# Reading an Antibody Interface on Staphylococcal SsaA

Target, the secretory antigen SsaA from Staphylococcus: MKFKKLLSRLLLATGIMFAGTFTYQNIEHTHVSHAASYNYYNRGQCTWWAYQRRAQLGKPVSNRWGNAKNWYYNAQRSGYRTGHIPRRYAVMQSTAGYYGHVAVVERVYNNGSILVSEYNYNVPLGYGTRYLSRSAARSYNYIY

Starting antibody, heavy and light variable domains: VH: QVQLVQSGAEVKKPGASVKVSCKASGYNFTFYWIHWVRQAPGQGLEWMGEIFPLTGITNYNEKFKSRVTMTRDTSTSTVYMELSSLRSEDTAVYYCAREGNGQGFDLWGQGTTVTVSS VL: DIQMTQSPSSLSASVGDRVTITCRASQGIYDELAWYQQKPGKAPKLLIYSASKLHTGVPSRFSGSGSGTDFTFTISSLQPEDIATYYCQQLIRIPLTFGQGTKLEIK

Folding the sequences together gives this model.
């Protein structure tokens, strides 16, 4: 626990930490409040980025949803609105591949195409972006 | 102190260009979209475009797309908006604004008055 | 593009009055709507985000409601310092768009 907590704090020292978003957005964490303050996903992973970005945007997600492929189901069980239509700042979730993948919808355009931000997709363990067509975007799951 | 501070007022002739700066301080500059909004005298707010400082990705209002360029310098936490081929109807106050937590423009620069006159 | 239409364009009211401003989107925007206050010669100030959530430090006499296409902004008891122009804005799709504004004056 101490090493895991220390590593999480060291990983959070990259300048993308959120000082003021924990108290109002962590409703589901009432019995584990301090654990919800830390990003327990591995830095460089898509789940780590989606957690960080959502917290930054005031739209927190759980630090306990495990592999990206399980996030849609776990979000539903946690009372999140979900669907298949992209919405600004939703988590875009895929079950493709062994672990699945998650990204954050940064922008939705009038033609239904989207811009997403993500880690570990085209840049190994690093930040990247993608533009997706309307049809491609509609093939994914979304956590609102 | 969390703030956006813009460059000073400009007077330009038709056909010239103007470059307005917007310096951010007190927050993590690279992870928040910065928008440019203008307001002609007695008129409403008009969205010109935006930039994501981390990547430099921009989206422009089609009305300005051929004349506007938005850039950033992450080392100085500054964004820039350049509007070329100025016309008298470009006379306005130009604002930068951060899109912050909770999905609004929660932080605005003080505005930069640009006057275009022959 | 999503057009945002405010009503009324202007109004006069007395201190203590309940003031209501409406904003209609040309297509559904869920709750992705913000309200701003702008006083003469000043930058706009965020009052309400996500249609109904009060921004930090904003007095509780300000409120917002609605979803989809129809939205309402309310001042429960008008104060002298509320003289301003009020704008709605959709944030769901690029390009972002503002309403044309509602100028509020005190009688």
């Amino acid at each position: 626990m101490k090493f895991k907590k220390l590593l999480s704090r060291l990983l959070l020292a990259t300048g993308i930490m959120f000082a003021g978003t924990f108290t109002y957005q962590n409703i589901e964490h009432t019995h584990v409040s301090h654990a919800a303050s830390y990003n327990y996903y591995n830095r460089g992973q898509c789940t780590w980025w989606a957690y960080q970005r959502r917290a930054q945007l005031g739209k927190p997600v759980s630090n306990r949803w495990g592999n990206a492929k399980n996030w849609y189901y776990n979000a539903q069980r946690s009372g999140y609105r979900t669907g298949h239509i992209p919405r600004r700042y939703a988590v875009m979730q895929s079950t493709a591949g062994y672990y699945g993948h998650v990204a954050v919808v940064e922008r939705v355009y009038n033609n239904g195409s989207i811009l997403v931000s993500e880690y570990n997709y085209n840049v190994p363990l690093g930040y990247g972006t993608r533009y997706l067509s309307r049809s491609a975007a509609r093939s994914y799951n979304y956590i609102y | 102190q969390v703030q956006l501070v813009q460059s000073g007022a400009e007077v330009k002739k038709p056909g010239a260009s103007v470059k307005v700066s917007c310096k951010a301080s007190g927050y993590n500059f690279t992870f928040y979209w910065i928008h440019w909004v203008r307001q002609a005298p007695g008129q409403g707010l008009e969205w010109m475009g935006e930039i994501f400082p981390l990547t430099g990705i921009t989206n422009y209002n089609e009305k300005f797309k051929s004349r506007v360029t938005m850039t950033r310098d992450t080392s100085t936490s500054t964004v820039y908006m350049e509007l070329s081929s100025l016309r008298s109807e470009d006379t306005a106050v130009y604002y930068c604004a951060r899109e912050g937590n909770g999905q609004g423009f929660d932080l605005w620069g003080q505005g930069t008055t640009v006057t275009v006159s022959s | 593009d999503i057009q945002m239409t405010q009503s009324p364009s202007s109004l006069s009211a007395s201190v203590g009055d309940r003031v209501t401003i409406t904003c209609r989107a040309s297509q559904g925007i869920y709750d992705e709507l913000a309200w701003y206050q702008q006083k003469p010669g000043k930058a706009p100030k965020l009052l309400i985000y996500s249609a109904s959530k009060l921004h930090t430090g904003v007095p509780s006499r300000f409120s917002g409601s609605g979803s989809g296409t129809d939205f309402t902004f309310t001042i429960s008891s008008l104060q002298p310092e509320d003289i301003a122009t009020y704008y709605c804005q959709q944030l769901i799709r690029i390009p972002l768009t503002f309403g044309q504004g509602t100028k509020l004056e005190i009688k």

Residues are numbered sequentially along each chain shown, not by an antibody numbering scheme.

The site on the target combines a helical patch (Arg53, Gln56, Leu57), several strands (Tyr89, Glu106, Arg107, Val108, Tyr109, Leu115, Tyr127, Thr129, Tyr131) and loop residues Arg87, Arg88 and Asn110. It is rich in arginine and tyrosine, so it offers positive charge beside aromatic and greasy surface. In the starting model, acids on both antibody chains pair with the arginines: heavy Glu50 and Glu99, light Asp31 and Glu32. Heavy Trp33 and Ile57 cover Leu115, and heavy Phe31 lies against the helical patch.

All structures here are modelled, and each effect on binding is a computed judgment, drawn from how a structure prediction model rated the interface; nothing was measured.

## 1. Light Leu91 to Pro

Light Leu91, in CDR-L3, makes a hydrogen bond to target Arg88 through its backbone. What happens when this residue becomes proline?

The mutant is a far poorer predicted binder than the starting antibody, which remains the best design so far. The model no longer settles on a believable placement for the complex, so there are no new contacts to read. Proline's rigid ring restricts the backbone, and that may be what this position cannot accommodate.

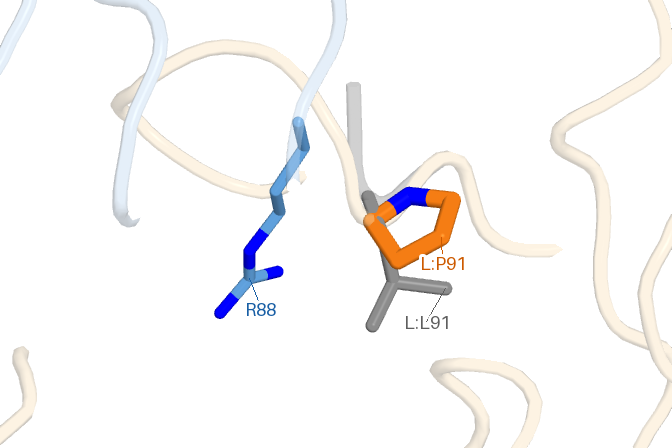
Close-up of light Leu91 to Pro, with the old side chain in gray, the new one in orange and target residue Arg88 in blue. Only one of the repeated predictions is pictured each time, with dashes for its possible hydrogen bonds; the text goes by what most predictions agree on, which may be fewer bonds.

## 2. Heavy Asn59 to Tyr

Heavy Asn59, in CDR-H2, hydrogen-bonds to target Tyr109 and rests against it. Could a tyrosine do the same job here?

In silico, the mutant underperforms the best design so far by a wide margin, and the starting antibody stays in place. The predicted complex loses its definition, leaving no contact to trust. Tyrosine is much larger than asparagine, so a lack of room is a reasonable guess.

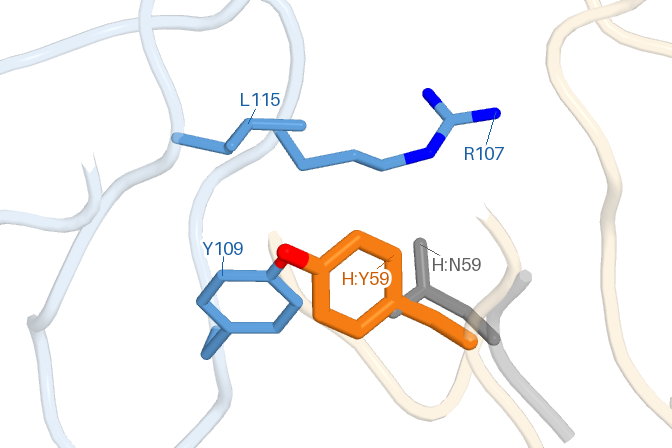
Close-up of heavy Asn59 to Tyr, with target residues Arg107, Tyr109 and Leu115.

## 3. Heavy Asn101 to Asp

Heavy Asn101 sits in CDR-H3 and makes only marginal contact with target Gln56, Leu57 and Gly58. Does it matter if this neutral side chain gains a negative charge?

Predicted binding is far weaker, and the starting antibody is still the one to beat. Again the model gives no dependable arrangement of the two proteins. Asparagine and aspartate are nearly the same size, so the added charge is the likelier culprit, though the slight contacts seen before do not explain so large an effect.

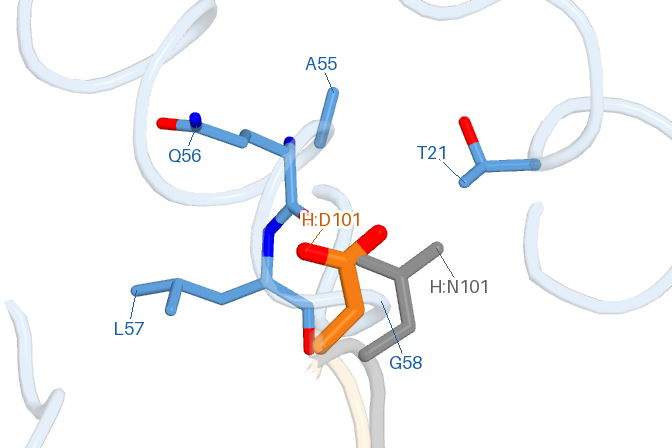
Close-up of heavy Asn101 to Asp, the mutant laid onto the earlier design's pose, with target residues Thr21, Ala55, Gln56, Leu57 and Gly58.

## 4. Heavy Phe31 to Ser

Heavy Phe31, in CDR-H1, lies against target Ile16, Trp49 and Gln56, and its backbone hydrogen-bonds to Arg53. What follows when the aromatic ring is exchanged for a small, polar serine?

The mutant scores above the starting antibody and becomes the best design so far, so Ser31 is carried forward. Ser31 itself holds no lasting contact with the target. The pose shifts, and heavy Asn101 now hydrogen-bonds to target Arg53. There are losses too: heavy Trp33 gives up its hydrogen bond to Glu106, Thr55 its packing on Tyr127, and Glu99 its packing on Tyr89. Perhaps the smaller side chain lets the antibody settle differently, but a count of contacts alone would not foretell the gain.

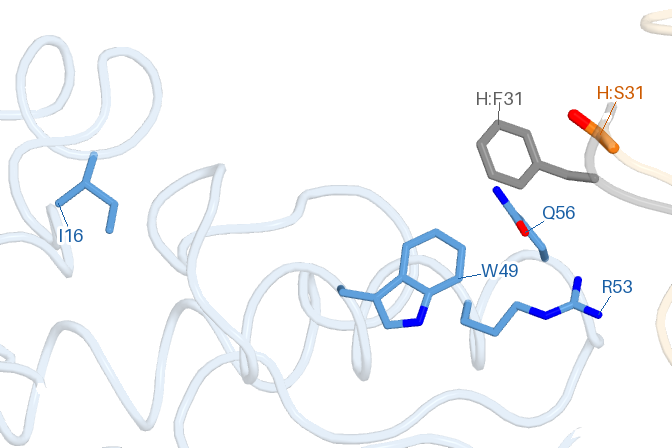
Close-up of heavy Phe31 to Ser, with target residues Ile16, Trp49, Arg53 and Gln56.

## 5. Heavy Trp33 to Leu

Heavy Trp33, also in CDR-H1, now packs against target Arg107 and Leu115. Is leucine, greasy but smaller and not aromatic, an adequate stand-in?

This change is predicted to impair binding severely, so Trp33 stays. No reliable pose emerges for the mutant. Leucine keeps the greasy character but gives up the broad aromatic surface, which probably matters beside an arginine and a leucine.

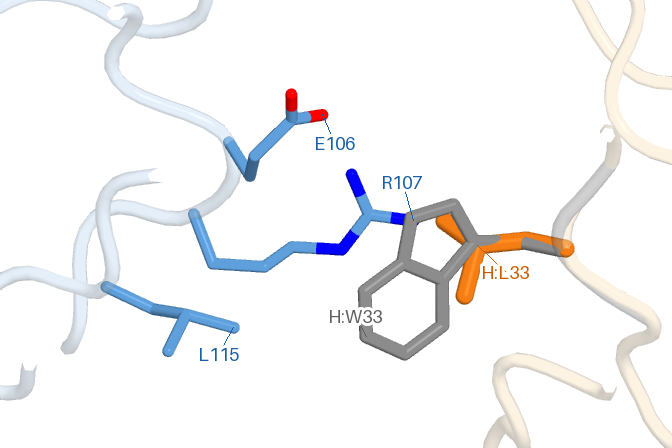
Close-up of heavy Trp33 to Leu, the mutant laid onto the earlier design's pose, with target residues Glu106, Arg107 and Leu115.

## 6. Light Arg93 to Val

Light Arg93, in CDR-L3, packs on target Val108, Tyr109 and Asn110. What does a shorter, uncharged valine do in its place?

The mutant outperforms the best design so far in silico and replaces it, so Val93 joins heavy Ser31. Val93 still packs on Tyr109 and Asn110, though no longer on Val108. Elsewhere, light Glu32 forms a salt bridge with target Arg88, and light Pro95 comes to rest on Asn110. Taking a positive charge away from an arginine-rich site is a plausible source of the improvement.

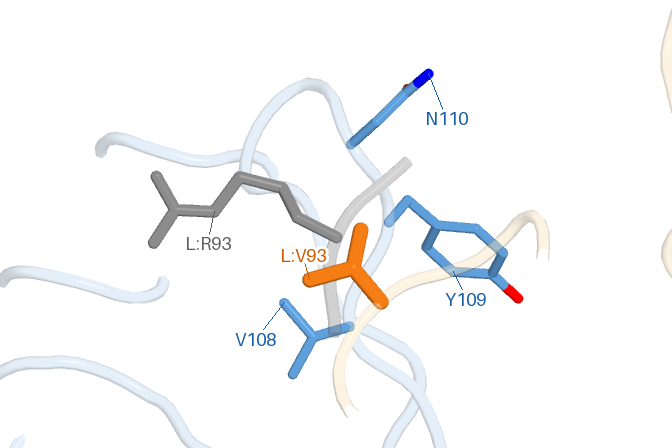
Close-up of light Arg93 to Val, with target residues Val108, Tyr109 and Asn110.

## 7. Heavy Leu54 to Tyr

Heavy Leu54, in CDR-H2, packs on target Tyr127. Would a tyrosine there, ring against ring, change the picture?

The two come out about level in predicted binding, and the best design so far keeps its leucine. Tyr54 packs on the same Tyr127. Both side chains offer greasy surface to the target's ring, which may be all this spot requires.

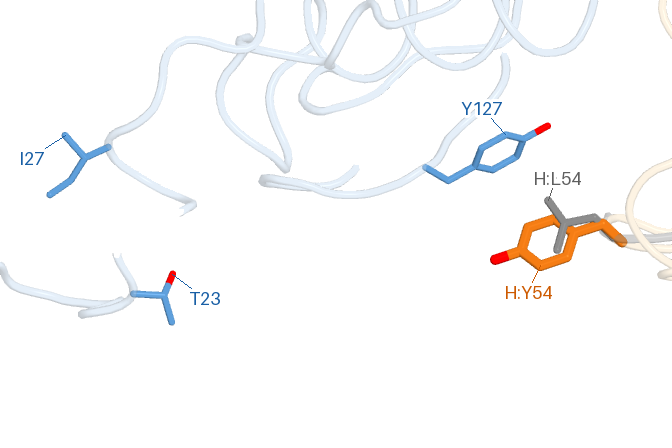
Close-up of heavy Leu54 to Tyr, with target residues Thr23, Ile27 and Tyr127.

## 8. Heavy Glu50 to Tyr

Heavy Glu50, in CDR-H2, packs on target Arg107 and forms a salt bridge with it. Can an aromatic side chain replace the acid?

The mutant falls far below the best design so far in the computed ranking, and Glu50 is kept. The model cannot place the complex with any confidence. Tyrosine carries no negative charge to balance Arg107, which is the simplest explanation.

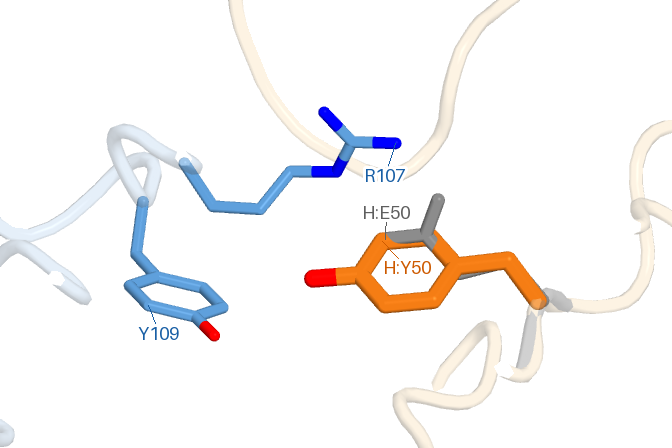
Close-up of heavy Glu50 to Tyr, the mutant laid onto the earlier design's pose, with target residues Arg107 and Tyr109.

## 9. Heavy Glu50 to Thr

The same residue, with the same salt bridge to target Arg107, can also be changed to something small. Does threonine, polar but uncharged, fare any differently from a bulky ring?

Binding is again predicted to be far weaker, and Glu50 remains. Here the antibody adopts a different pose, in which Thr50 has no lasting contact with the target. One replacement is large and the other small, yet both lack the acid's charge, so charge seems to be what counts.

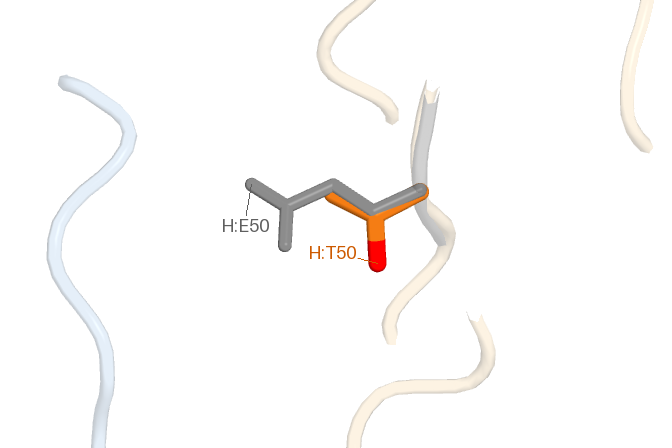
Close-up of heavy Glu50 to Thr, the old binder laid onto the new pose, with no target residue close enough to be drawn.

## 10. Light Tyr30 to Leu

Light Tyr30, in CDR-L1, packs on target Arg87. If leucine can cover the same arginine, is the ring needed?

The mutant is a far poorer predicted binder, and Tyr30 stays. Leu30 does still pack on Arg87. Heavy Ser31 gains a backbone hydrogen bond to Arg53 and light Val93 packs on Val108, while heavy Asn101 loses its hydrogen bond to Arg53. These modest exchanges do not account for the size of the drop; losing an aromatic surface beside an arginine may contribute.

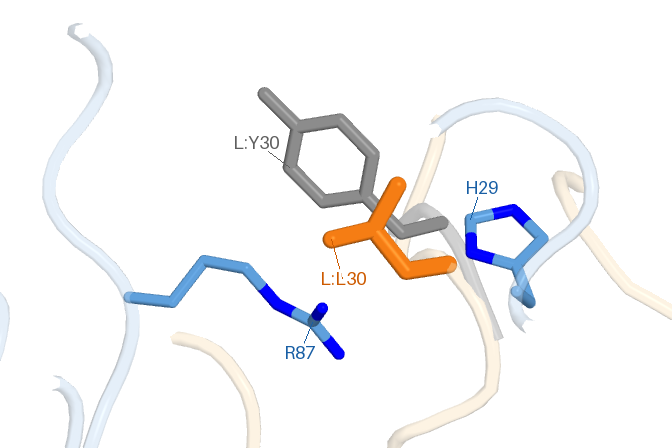
Close-up of light Tyr30 to Leu, with target residues His29 and Arg87.

## 11. Light Glu32 to Trp

Light Glu32, in CDR-L1, forms salt bridges with target Arg87 and Arg88. What if the acid gives way to a large aromatic residue?

In silico, the mutant underperforms the best design so far by a large margin, so Glu32 is retained. The predicted complex has no trustworthy pose. Tryptophan is uncharged and cannot form salt bridges with the two arginines, which probably costs more than its extra surface can return.

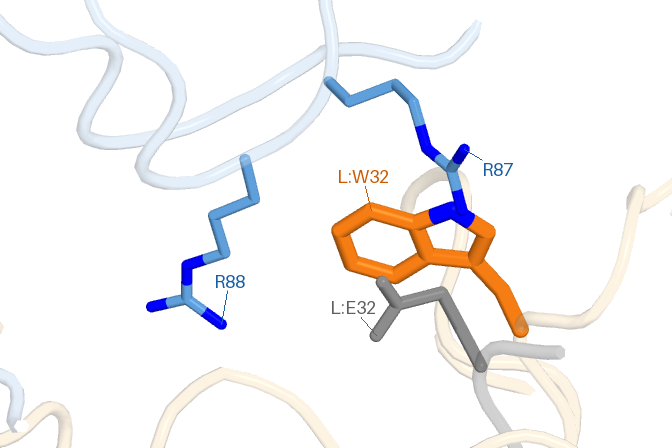
Close-up of light Glu32 to Trp, with target residues Arg87 and Arg88.

## 12. Heavy Ile57 to Gly

Heavy Ile57, in CDR-H2, packs on target Leu115 and Thr129. How much depends on that side chain, if glycine removes it altogether?

The mutant scores below the best design so far, a plain loss though not among the steepest, and Ile57 stays. Gly57 has no stable contact with the target. Light Glu32 also loses its salt bridge with Arg88, and light Pro95 its packing on Asn110. The missing greasy surface against Leu115 is a likely cause.

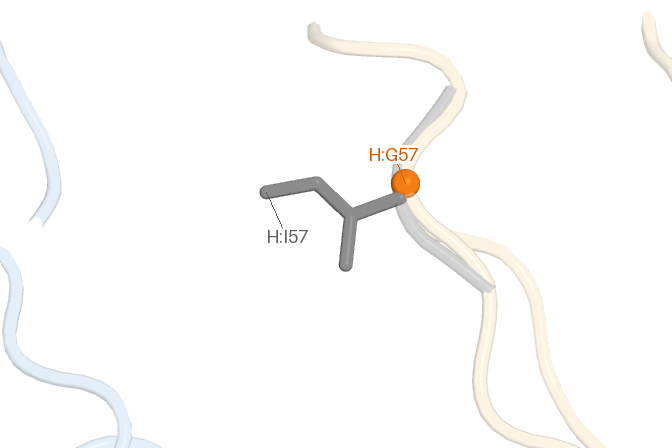
Close-up of heavy Ile57 to Gly, the old binder laid onto the new pose, with no target residue close enough to be drawn.

## 13. Heavy Ser31 to Trp

Heavy Ser31, the serine carried forward earlier, only grazes target Arg53. Would a large aromatic side chain make better use of the position?

Predicted binding is weaker, and Ser31 holds its place. Yet Trp31 packs on Trp49, Gln56 and Tyr127, and its backbone hydrogen-bonds to Arg53; the only listed loss is light Pro95's packing on Asn110. More contact does not mean a better prediction here. Taken with the earlier change from phenylalanine, this suggests that a bulky ring suits the position less well than a small side chain.

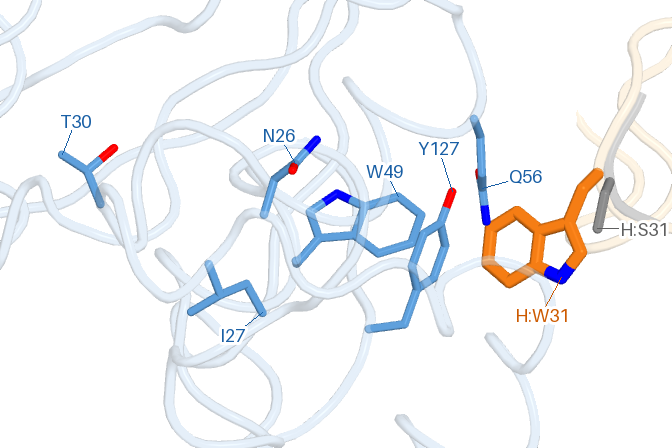
Close-up of heavy Ser31 to Trp, with target residues Asn26, Ile27, Thr30, Trp49, Gln56 and Tyr127.

## 14. Heavy Asn59 to Arg

Heavy Asn59 still hydrogen-bonds to target Tyr109 and packs on it. Does a long, positively charged side chain work where tyrosine was tried before?

The change is predicted to impair binding greatly, and Asn59 is kept. As with tyrosine, the model finds no convincing pose. Both replacements are much larger than asparagine, so size is the explanation that fits the pair.

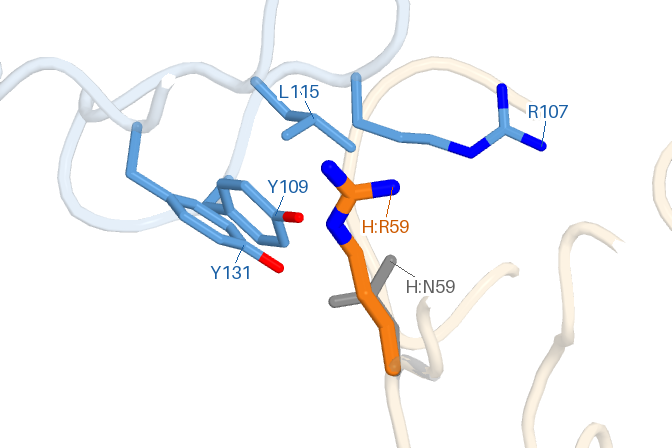
Close-up of heavy Asn59 to Arg, the mutant laid onto the earlier design's pose, with target residues Arg107, Tyr109, Leu115 and Tyr131.

## 15. Heavy Trp33 to Asn

Heavy Trp33 packs on target Arg107 and Leu115, and leucine has already been tried in its place. What about asparagine, which is small and polar?

It is a far poorer predicted binder than the best design so far, which keeps Trp33. The modelled complex is too uncertain to yield contacts. Neither leucine nor asparagine supplies a large aromatic surface, and that shared lack is the likely reason.

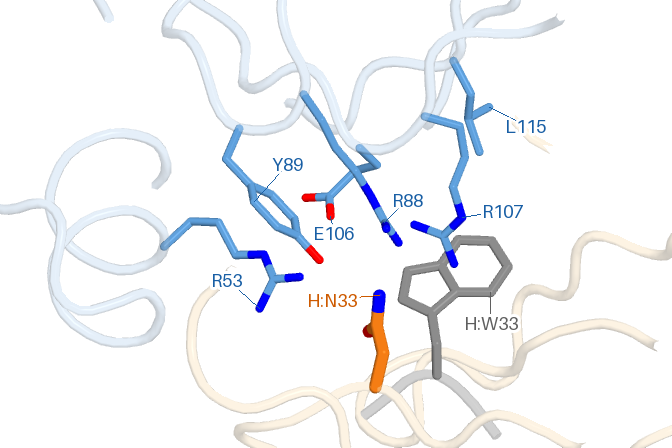
Close-up of heavy Trp33 to Asn, with target residues Arg53, Arg88, Tyr89, Glu106, Arg107 and Leu115.

## 16. Heavy His35 to Phe

Heavy His35, in CDR-H1, has only a glancing contact with target Arg107. Can a residue so little involved be changed to phenylalanine freely?

It cannot, according to the model: predicted binding is far weaker, and His35 stays. Phe35 grazes Arg107 much as histidine did. Heavy Ser31 gains a backbone hydrogen bond to Arg53 and heavy Glu99 packs on Tyr89, while light Pro95 leaves Asn110. The contacts do not explain the result.

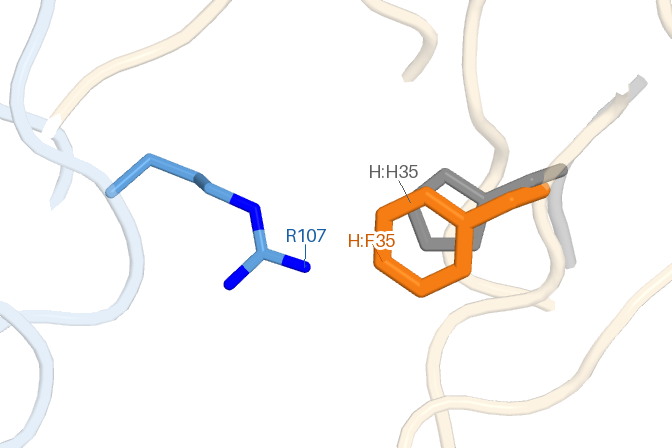
Close-up of heavy His35 to Phe, with target residue Arg107.

## The design that remains

The overall best is the starting antibody with two changes, heavy Phe31 to Ser and light Arg93 to Val. It is predicted to bind far better than the start, and its modelled interface is a confident one.

Final antibody, heavy and light variable domains: VH: QVQLVQSGAEVKKPGASVKVSCKASGYNFTSYWIHWVRQAPGQGLEWMGEIFPLTGITNYNEKFKSRVTMTRDTSTSTVYMELSSLRSEDTAVYYCAREGNGQGFDLWGQGTTVTVSS VL: DIQMTQSPSSLSASVGDRVTITCRASQGIYDELAWYQQKPGKAPKLLIYSASKLHTGVPSRFSGSGSGTDFTFTISSLQPEDIATYYCQQLIVIPLTFGQGTKLEIK

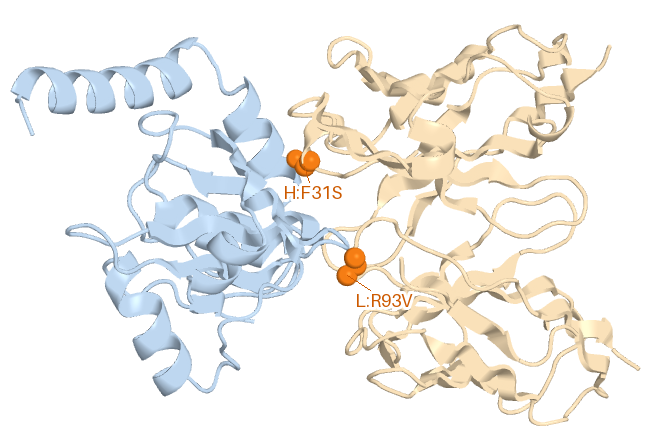
The whole final complex, with the target in pale blue, the binder in pale orange and the side chains that differ from the start as orange spheres.

## What this target wants from a binder

The predictions favor negative charge facing the target's arginines. Heavy Glu50 opposite Arg107 tolerates neither tyrosine nor threonine, and light Glu32 opposite Arg87 and Arg88 does not tolerate tryptophan. Heavy Glu99 and light Asp31 also form salt bridges with arginines, but they were never varied, so their importance is only expected.

Aromatic and greasy surface matters in particular places. Heavy 33 favors tryptophan over leucine or asparagine, and light 30 favors tyrosine over leucine. Heavy 57 favors isoleucine over glycine against Leu115 and Thr129, while heavy 54 accepts leucine or tyrosine against Tyr127.

Other positions favor restraint. Heavy 59 does best with compact, polar asparagine beside Tyr109, and heavy 31 with serine rather than phenylalanine or tryptophan. At light 93, valine is preferred to arginine.

The predictions advise against proline at light 91, an added negative charge at heavy 101 (tested only in the starting antibody), and phenylalanine at heavy 35, where the reason remains unclear. They also caution against judging a change by contacts alone: serine at heavy 31 touches less than either aromatic residue, yet is the better predicted choice.